# Nanobody variants against a hemerythrin-like protein

The target is a hemerythrin-like domain-containing protein from a hydrothermal vent metagenome.

Target sequence: MALIVWNEGRYGVNIKEIDNQHKQLVDVINLLQSAMSEGKGKQVLGEILGDMAQYAKGHFATEEKIMKTNGYSGYDDQKKEHDAFVAKAVALKTDFDGGRITLSVDTLTFLKNWLDGHIANEDQKYSSFLNAKGVV

Starting nanobody, numbered sequentially along the chain: QVQLQESGGGLVQPGGSLRLSCAASGSISDLRRVGWYRQPPGKQREWVATIYRSGVILYADSVKGRFAISRDNAKNTVYLQMNDLKPEDTAVYYCNAFYRGESSWGQGTQVTVSS

Predicted structure:
């Protein structure tokens, strides 16, 4: 069962590149949950965590560029949240690879809640502004 | 950005087999991962299988035991062997690669499983 089920009404921001990237982040989180529920080993889970950290960083860089280029007033708040998530995802990957932690339901719940809340709430705040500027 | 091109789709009867190919413009050994996704008619895109540079392979539950992903670095191609095909496997199949923080998609190839 998927941890996040994509819903266009809840998650869509009507910006093709961003919506595709959000869908990919959702895919990576759901893959992590599936791999954990199947009891996949450290090497497999580490690959998926690495995907999540790298893809989130690239996705946020795309959002930040679009927001800054178009003068979105919420840029600083978005960047602050983005930097915090990337730092947490990198720390999770590093600690997991080093054997200091195992992945748990609490880890999945944190990632789910963060991604769901960010896409459904914070990213929705920029959609009408950017769409009005022709960013679709 | 890596350019990807899928091929090998077609019409097949239930229980049949197809092999999809995903050819890359650059060296696939440089790609962190290559994956197959599919979009059934009227549904959202769903993940099918992934092969990582490390050799790690993952499958969606719906295709385990029937599909096999592999890669041939010399031919710069990733394959999806699809056996025992069912009507619910009908979809446009896309390959996706991840390289240097960026995701690239092919244009897709149609697979139709119908009697």
């Amino acid at each position: 069962m998927a941890l996040i089920v994509w819903n266009e009404g809840r998650y869509g921001v009507n910006i093709k590149e961003i919506d595709n990237q959000h869908k990919q982040l959702v895919d990576v989180i759901n893959l992590l949950q599936s791999a954990m529920s199947e009891g996949k080993g450290k090497q497999v889970l580490g690959e998926i965590l690495g995907d999540m950290a790298q893809y989130a960083k690239g996705h946020f860089a795309t959002e930040e560029k679009i927001m800054k280029t178009n003068g979105y007033s919420g840029y600083d708040d978005q960047k602050k949240e983005h930097d915090a998530f990337v730092a947490k995802a990198v720390a999770l990957k590093t600690d997991f690879d080093g054997g200091r932690i195992t992945l748990s339901v609490d880890t999945l719940t944190f990632l789910k809640n963060w991604l769901d809340g960010h896409i459904a709430n914070e990213d929705q705040k920029y959609s009408s502004f950017l769409n009005a500027k022709g960013v679709v | 950005q890596v350019q990807l091109q899928e091929s090998g789709g077609g019409l097949v009867q239930p229980g049949g087999s197809l092999r999809l190919s995903c050819a890359a413009s650059g060296s696939i050994s440089d790609l962190r991962r290559v994956g197959w996704y599919r979009q059934p008619p009227g549904k959202q895109r769903e993940w099918v299988a992934t092969i990582y540079r490390s050799g790690v392979i993952l499958y969606a539950d719906s295709v385990k035991g029937r599909f096999a992903i592999s890669r041939d670095n010399a031919k710069n191609t990733v394959y999806l062997q699809m056996n025992d095909l069912k009507p619910e496997d009908t979809a446009v199949y896309y390959c996706n690669a991840f390289y240097r923080g960026e995701s690239s998609w092919g244009q897709g190839t149609q697979v139709t499983v119908s009697s």

Every structure, and every gain, loss or neutral effect described here, was computed rather than measured.

## 1. Ser54Asn

Ser54Asn, in CDR2, was predicted to be tolerated, scoring level with the starting design, which served as the template. The serine had hydrogen-bonded to the target's Glu47, whereas asparagine reached the backbone of the target's Gln43. One polar contact replaced another, which probably kept the balance.

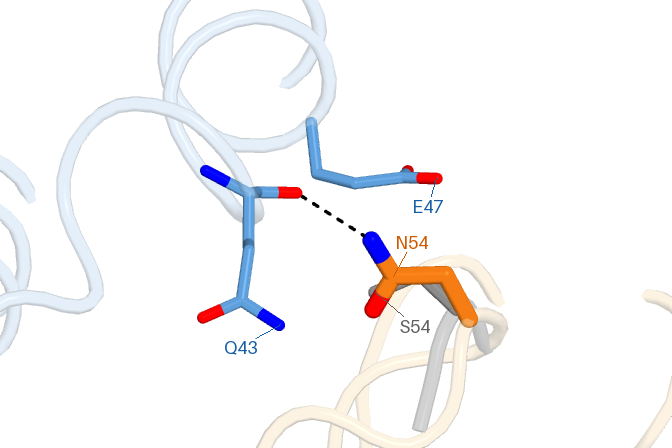
Ser54Asn near target Gln43 and Glu47, with the old binder laid onto the new pose, the old side chain gray, the new one orange and target residues blue. These views use one predicted model apiece and draw its polar contacts as dashes; the text goes by what most predictions agree on, which may be fewer bonds.

## 2. Arg32Asn

Predicted affinity held steady with Arg32Asn in CDR1. Arginine had formed salt bridges with the target's Glu47 and Asp51 and a hydrogen bond to the Glu47 backbone. Asparagine gave these up for a hydrogen bond to target Gln54, suggesting that a positive charge was dispensable here despite the acidic surroundings.

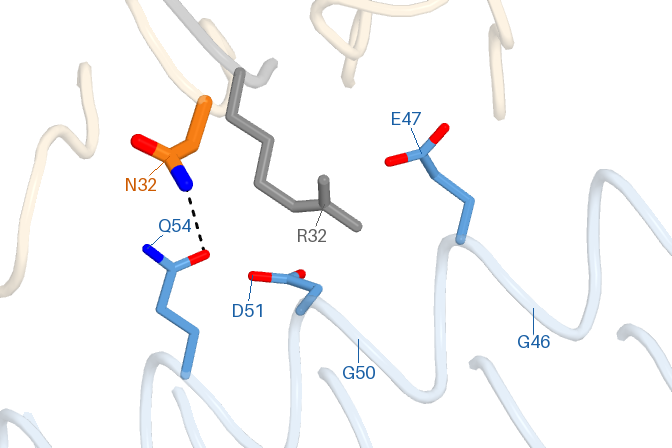
Arg32Asn beside target Glu47, Asp51 and Gln54.

## 3. Tyr52Arg

The CDR2 mutation Tyr52Arg was predicted to be severely damaging. Tyrosine had lain against the target's Glu47 and Asp51, hydrogen-bonding to the latter. Arginine might seem a natural partner for those acids, but the variant could not be placed reliably on the target. The site may need an aromatic ring more than a complementary charge.

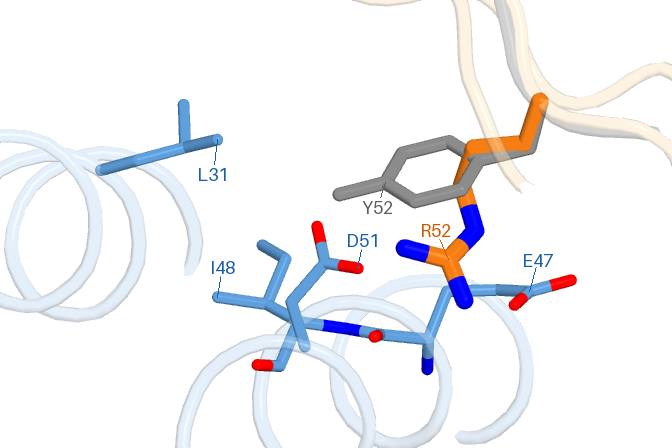
Tyr52Arg laid onto the earlier design's pose, with target Leu31, Glu47, Ile48 and Asp51.

## 4. Ser103Ala

Ser103Ala, in CDR3, scored on a par with the template. Alanine kept the serine's contact with target Tyr55 but could not hydrogen-bond to target Gln24. The binder's framework Tyr37 picked up a hydrogen bond to that glutamine, perhaps compensating, although binder Trp105 no longer rested against it.

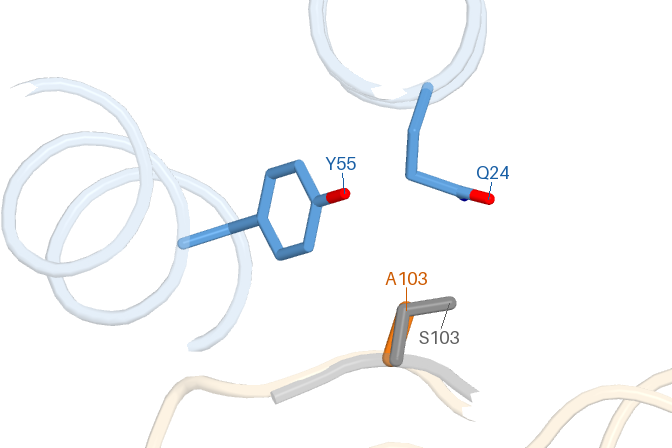
Ser103Ala with target Gln24 and Tyr55.

## 5. Arg32Lys

With Arg32Lys, predicted affinity fell sharply. Lysine preserved the charge that had paired with the target's Glu47 and Asp51, yet no dependable binding arrangement emerged. Since neutral asparagine had been tolerated, losing the arginine could not be the whole reason, and the contacts left this result unexplained.

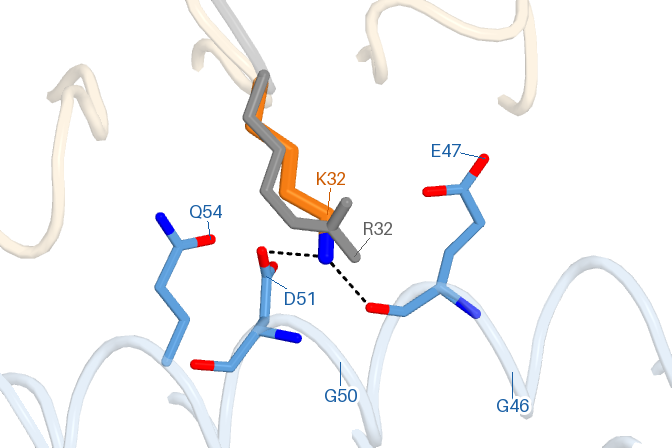
Arg32Lys near target Glu47, Asp51 and Gln54.

## 6. Ser54Ala

Ser54Ala was expected to hurt binding. Without the hydroxyl, the hydrogen bond to target Glu47 disappeared, and alanine only grazed that residue and Gln43. Binder Arg32 also lost its salt bridge to target Asp51, while gaining a hydrogen bond to Gln54. Unlike asparagine, alanine offered no substitute polar contact, which may account for the difference.

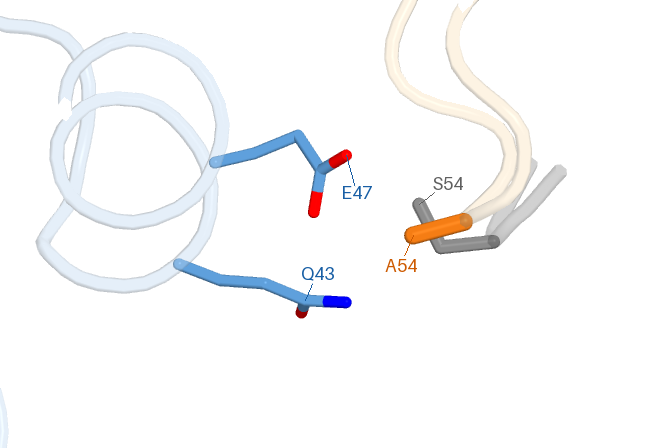
Ser54Ala beside target Gln43 and Glu47.

## 7. Tyr52Phe

The Tyr52Phe variant was predicted to bind more tightly and became the new template. Removing the hydroxyl cost the hydrogen bond to target Asp51, and the ring traded its acidic neighbors for the target's Val44 and Ile48. Binder Arg33, Tyr37 and Trp47 gained packing against target Leu31, Asp27 and Ser34, respectively.

Binder Arg32 and Ser54 lost their polar bonds to target Glu47, but better burial of nonpolar surface apparently outweighed this. A hydrophobic patch beside position 52 would also explain why arginine had fared so poorly.

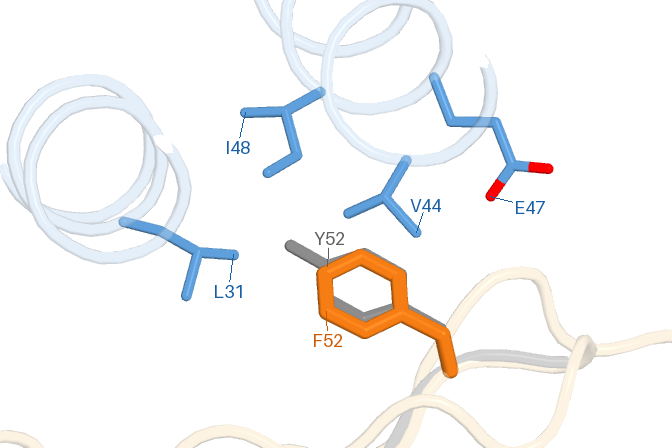
Tyr52Phe with target Leu31, Val44, Glu47 and Ile48, the old binder laid onto the new pose.

## 8. Phe98His

Phe98His, in CDR3, scored below the new template. Phenylalanine had pressed against the target's Asp51 and Tyr55, whereas the smaller, more polar histidine made only a glancing contact with Gln24. Binder Arg32 also lost its packing on target Glu47 and Asp51. The imidazole probably covered too little of this surface.

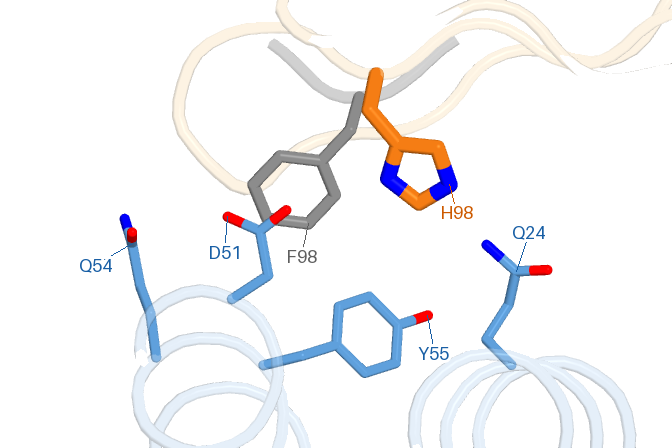
Phe98His among target Gln24, Asp51, Gln54 and Tyr55.

## 9. Ser103Met

Ser103Met was predicted to be advantageous and joined Tyr52Phe in the template. Serine had both touched and hydrogen-bonded to target Gln24, and methionine kept only the packing. In CDR2, Thr50, Phe52 and Val56 gained contacts with target Leu31, Glu47 and Gln43, respectively, while binder Arg32 and Arg33 each lost one. As alanine had been neutral, the benefit plausibly came from the longer nonpolar side chain.

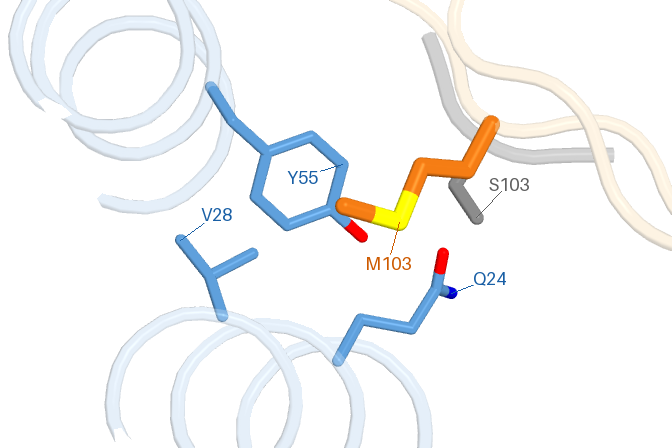
Ser103Met with target Gln24, Val28 and Tyr55.

## 10. Thr50Ser

Predicted affinity fell with Thr50Ser in CDR2. Threonine had sat against the target's Leu31, which serine, one methyl group smaller, scarcely reached. Nearby binder Phe52 also lost contact with target Leu31 and Glu47. Although binder Arg33 regained its contact with the leucine, the methyl group seemed to matter for filling this hydrophobic spot.

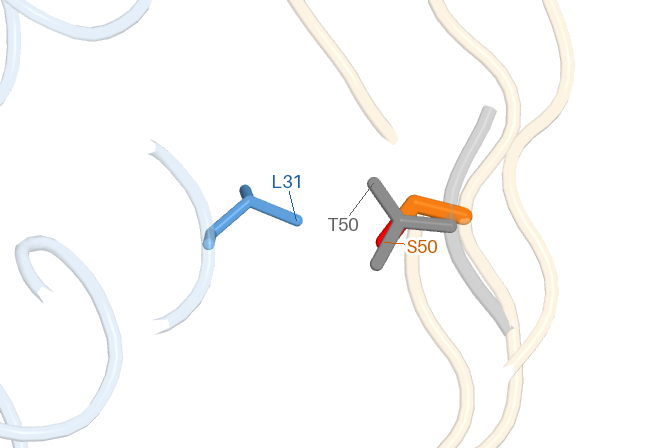
Thr50Ser next to target Leu31.

## 11. Arg33Trp + Phe98Trp

The double variant Arg33Trp + Phe98Trp was predicted to bind more weakly than the template. In CDR1, Trp33 replaced the arginine's salt bridge to target Asp51 with a hydrogen bond and leaned on target Leu31. Trp98 kept the phenylalanine's packing on target Asp51 and Tyr55 and also hydrogen-bonded to Asp51. Binder Phe52 and Val56 lost contacts with target Glu47 and Gln43. The missing salt bridge was a plausible cause, but the effects of the two mutations could not be separated.

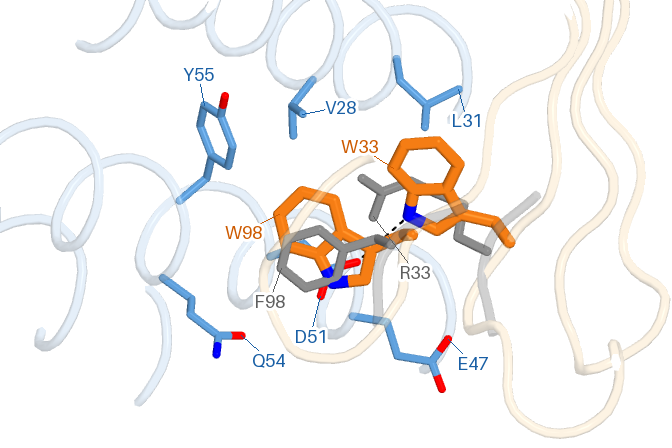
Arg33Trp + Phe98Trp with target Val28, Leu31, Asp51 and Tyr55.

## 12. Arg32His + Phe98Trp

Arg32His + Phe98Trp scored above the template, and both mutations were carried forward. Arg32 by then had no persistent partner on the target, whereas histidine lay against Asp51 and hydrogen-bonded to it. The larger ring of Trp98 added target Val28 to the existing contacts with Asp51 and Tyr55.

Binder Arg53 gained a salt bridge to target Glu47, and the backbone of binder Gly101 hydrogen-bonded to Asp51, while a few other CDR2 contacts lapsed. Fuller engagement of Asp51, with Arg33 still in place, and broader aromatic packing may both have contributed. Neither mutation was tried alone, so the gain belonged to the pair.

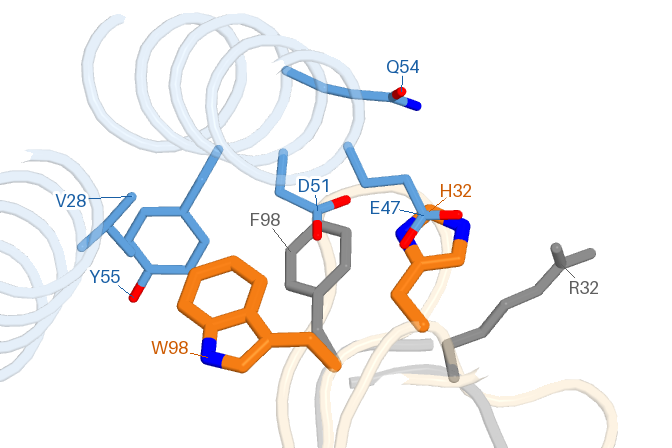
Arg32His + Phe98Trp with target Val28, Asp51 and Tyr55.

## 13. Met103Leu

Met103Leu made no appreciable difference to predicted affinity, and methionine stayed. Leucine rested on target Gln24 just as methionine had, consistent with a preference for nonpolar bulk. Binder Arg53 lost its salt bridge to target Glu47 while Arg33 acquired one, so that acid seemed able to change partners at little cost.

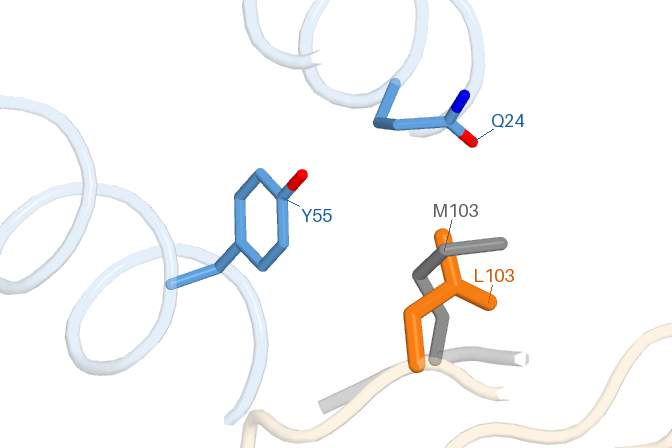
Met103Leu beside target Gln24 and Tyr55.

## 14. Gly101Asp

Gly101Asp, in CDR3, was expected to hurt considerably. The glycine's backbone hydrogen bond to target Asp51 gave way to packing against target Gln54. Binder His32 also lost its packing on Asp51, and the salt bridge from binder Arg53 to target Glu47 disappeared. The added side chain may have disturbed the loop's close approach, with repulsion from Asp51 possibly adding to the cost.

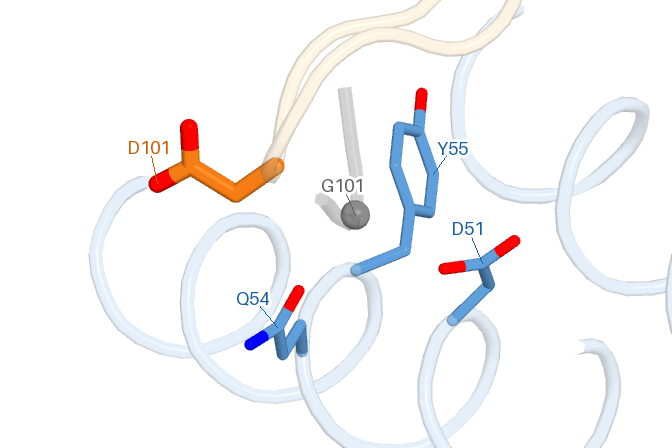
Gly101Asp near target Asp51, Gln54 and Tyr55.

## 15. Gly101Trp

The Gly101Trp variant scored far below the template. Tryptophan likewise settled against target Gln54, with loss of both the backbone hydrogen bond to target Asp51 and binder Arg53's salt bridge. Because a neutral aromatic residue was also so costly, charge alone could not explain this position. The loop probably needed glycine's small size or conformational freedom to bring its backbone to Asp51.

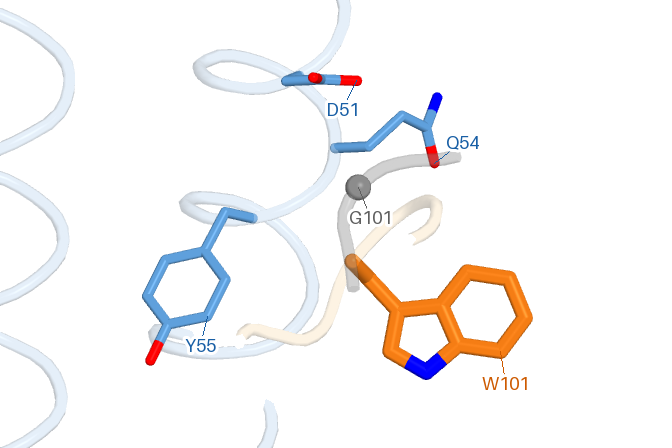
Gly101Trp near target Asp51, Gln54 and Tyr55.

## 16. Ser54Arg

Ser54Arg was predicted to be tolerated, without displacing the template. Serine now only brushed the target's Gln43 and Val44, while arginine lay along Gln43 and hydrogen-bonded to it. The backbone of binder Ile57 gained a hydrogen bond to target Lys40, but binder Gln44 lost one to the backbone of target Trp6. These changes may have roughly canceled.

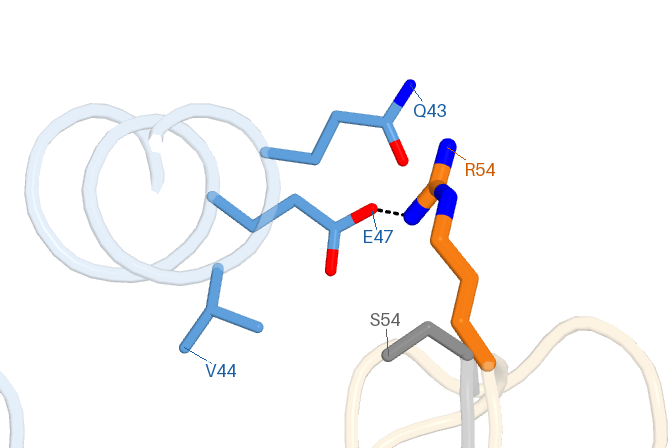
Ser54Arg with target Gln43, Val44 and Glu47.

## The final design and what the target favors

The best design was variant 12, carrying Arg32His + Tyr52Phe + Phe98Trp + Ser103Met. It scored far above the starting nanobody, and its interface was modelled with confidence.

Final sequence: QVQLQESGGGLVQPGGSLRLSCAASGSISDLHRVGWYRQPPGKQREWVATIFRSGVILYADSVKGRFAISRDNAKNTVYLQMNDLKPEDTAVYYCNAWYRGEMSWGQGTQVTVSS

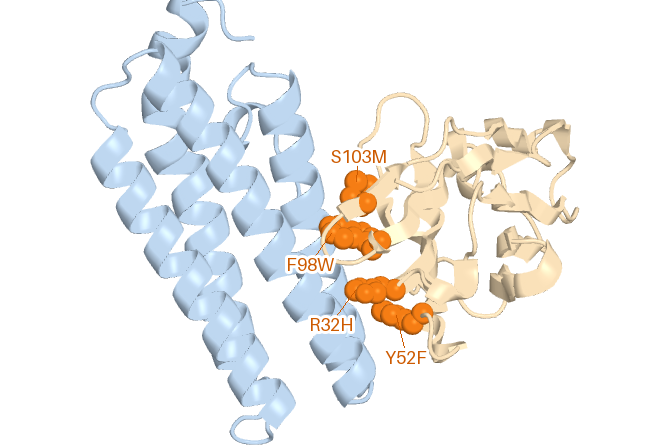
The whole final complex, with the target pale blue, the binder pale orange and side chains that differ from the start as orange spheres.

The predictions favor nonpolar coverage of the target's helical face. Binder position 52 did best with phenylalanine, against target Val44 and Ile48. Position 98 suited a large aromatic ring reaching target Tyr55, position 103 methionine or leucine against target Gln24, and position 50 threonine over serine, near target Leu31.

They also favor a polar cluster around target Asp51, formed by binder His32, Arg33 and the Gly101 backbone, with the caveat that His32 and Trp98 were supported only as a pair. Binder position 54 accepted serine, asparagine or arginine, all capable of hydrogen bonding. The framework contributed too, through Trp47 on target Leu31, Gln44 on target Trp6 and salt bridges from Arg45 and Lys64 to target Asp27 and Glu38, although these positions were never varied.

The predictions argue most strongly against replacing binder Gly101 and against Arg52 or Lys32, despite the nearby target acids. They also disfavor His98, Ser50, Ala54 and the Trp33 and Trp98 pair. Overall, they favor snug hydrophobic packing and well-placed hydrogen bonds over simply adding complementary charge.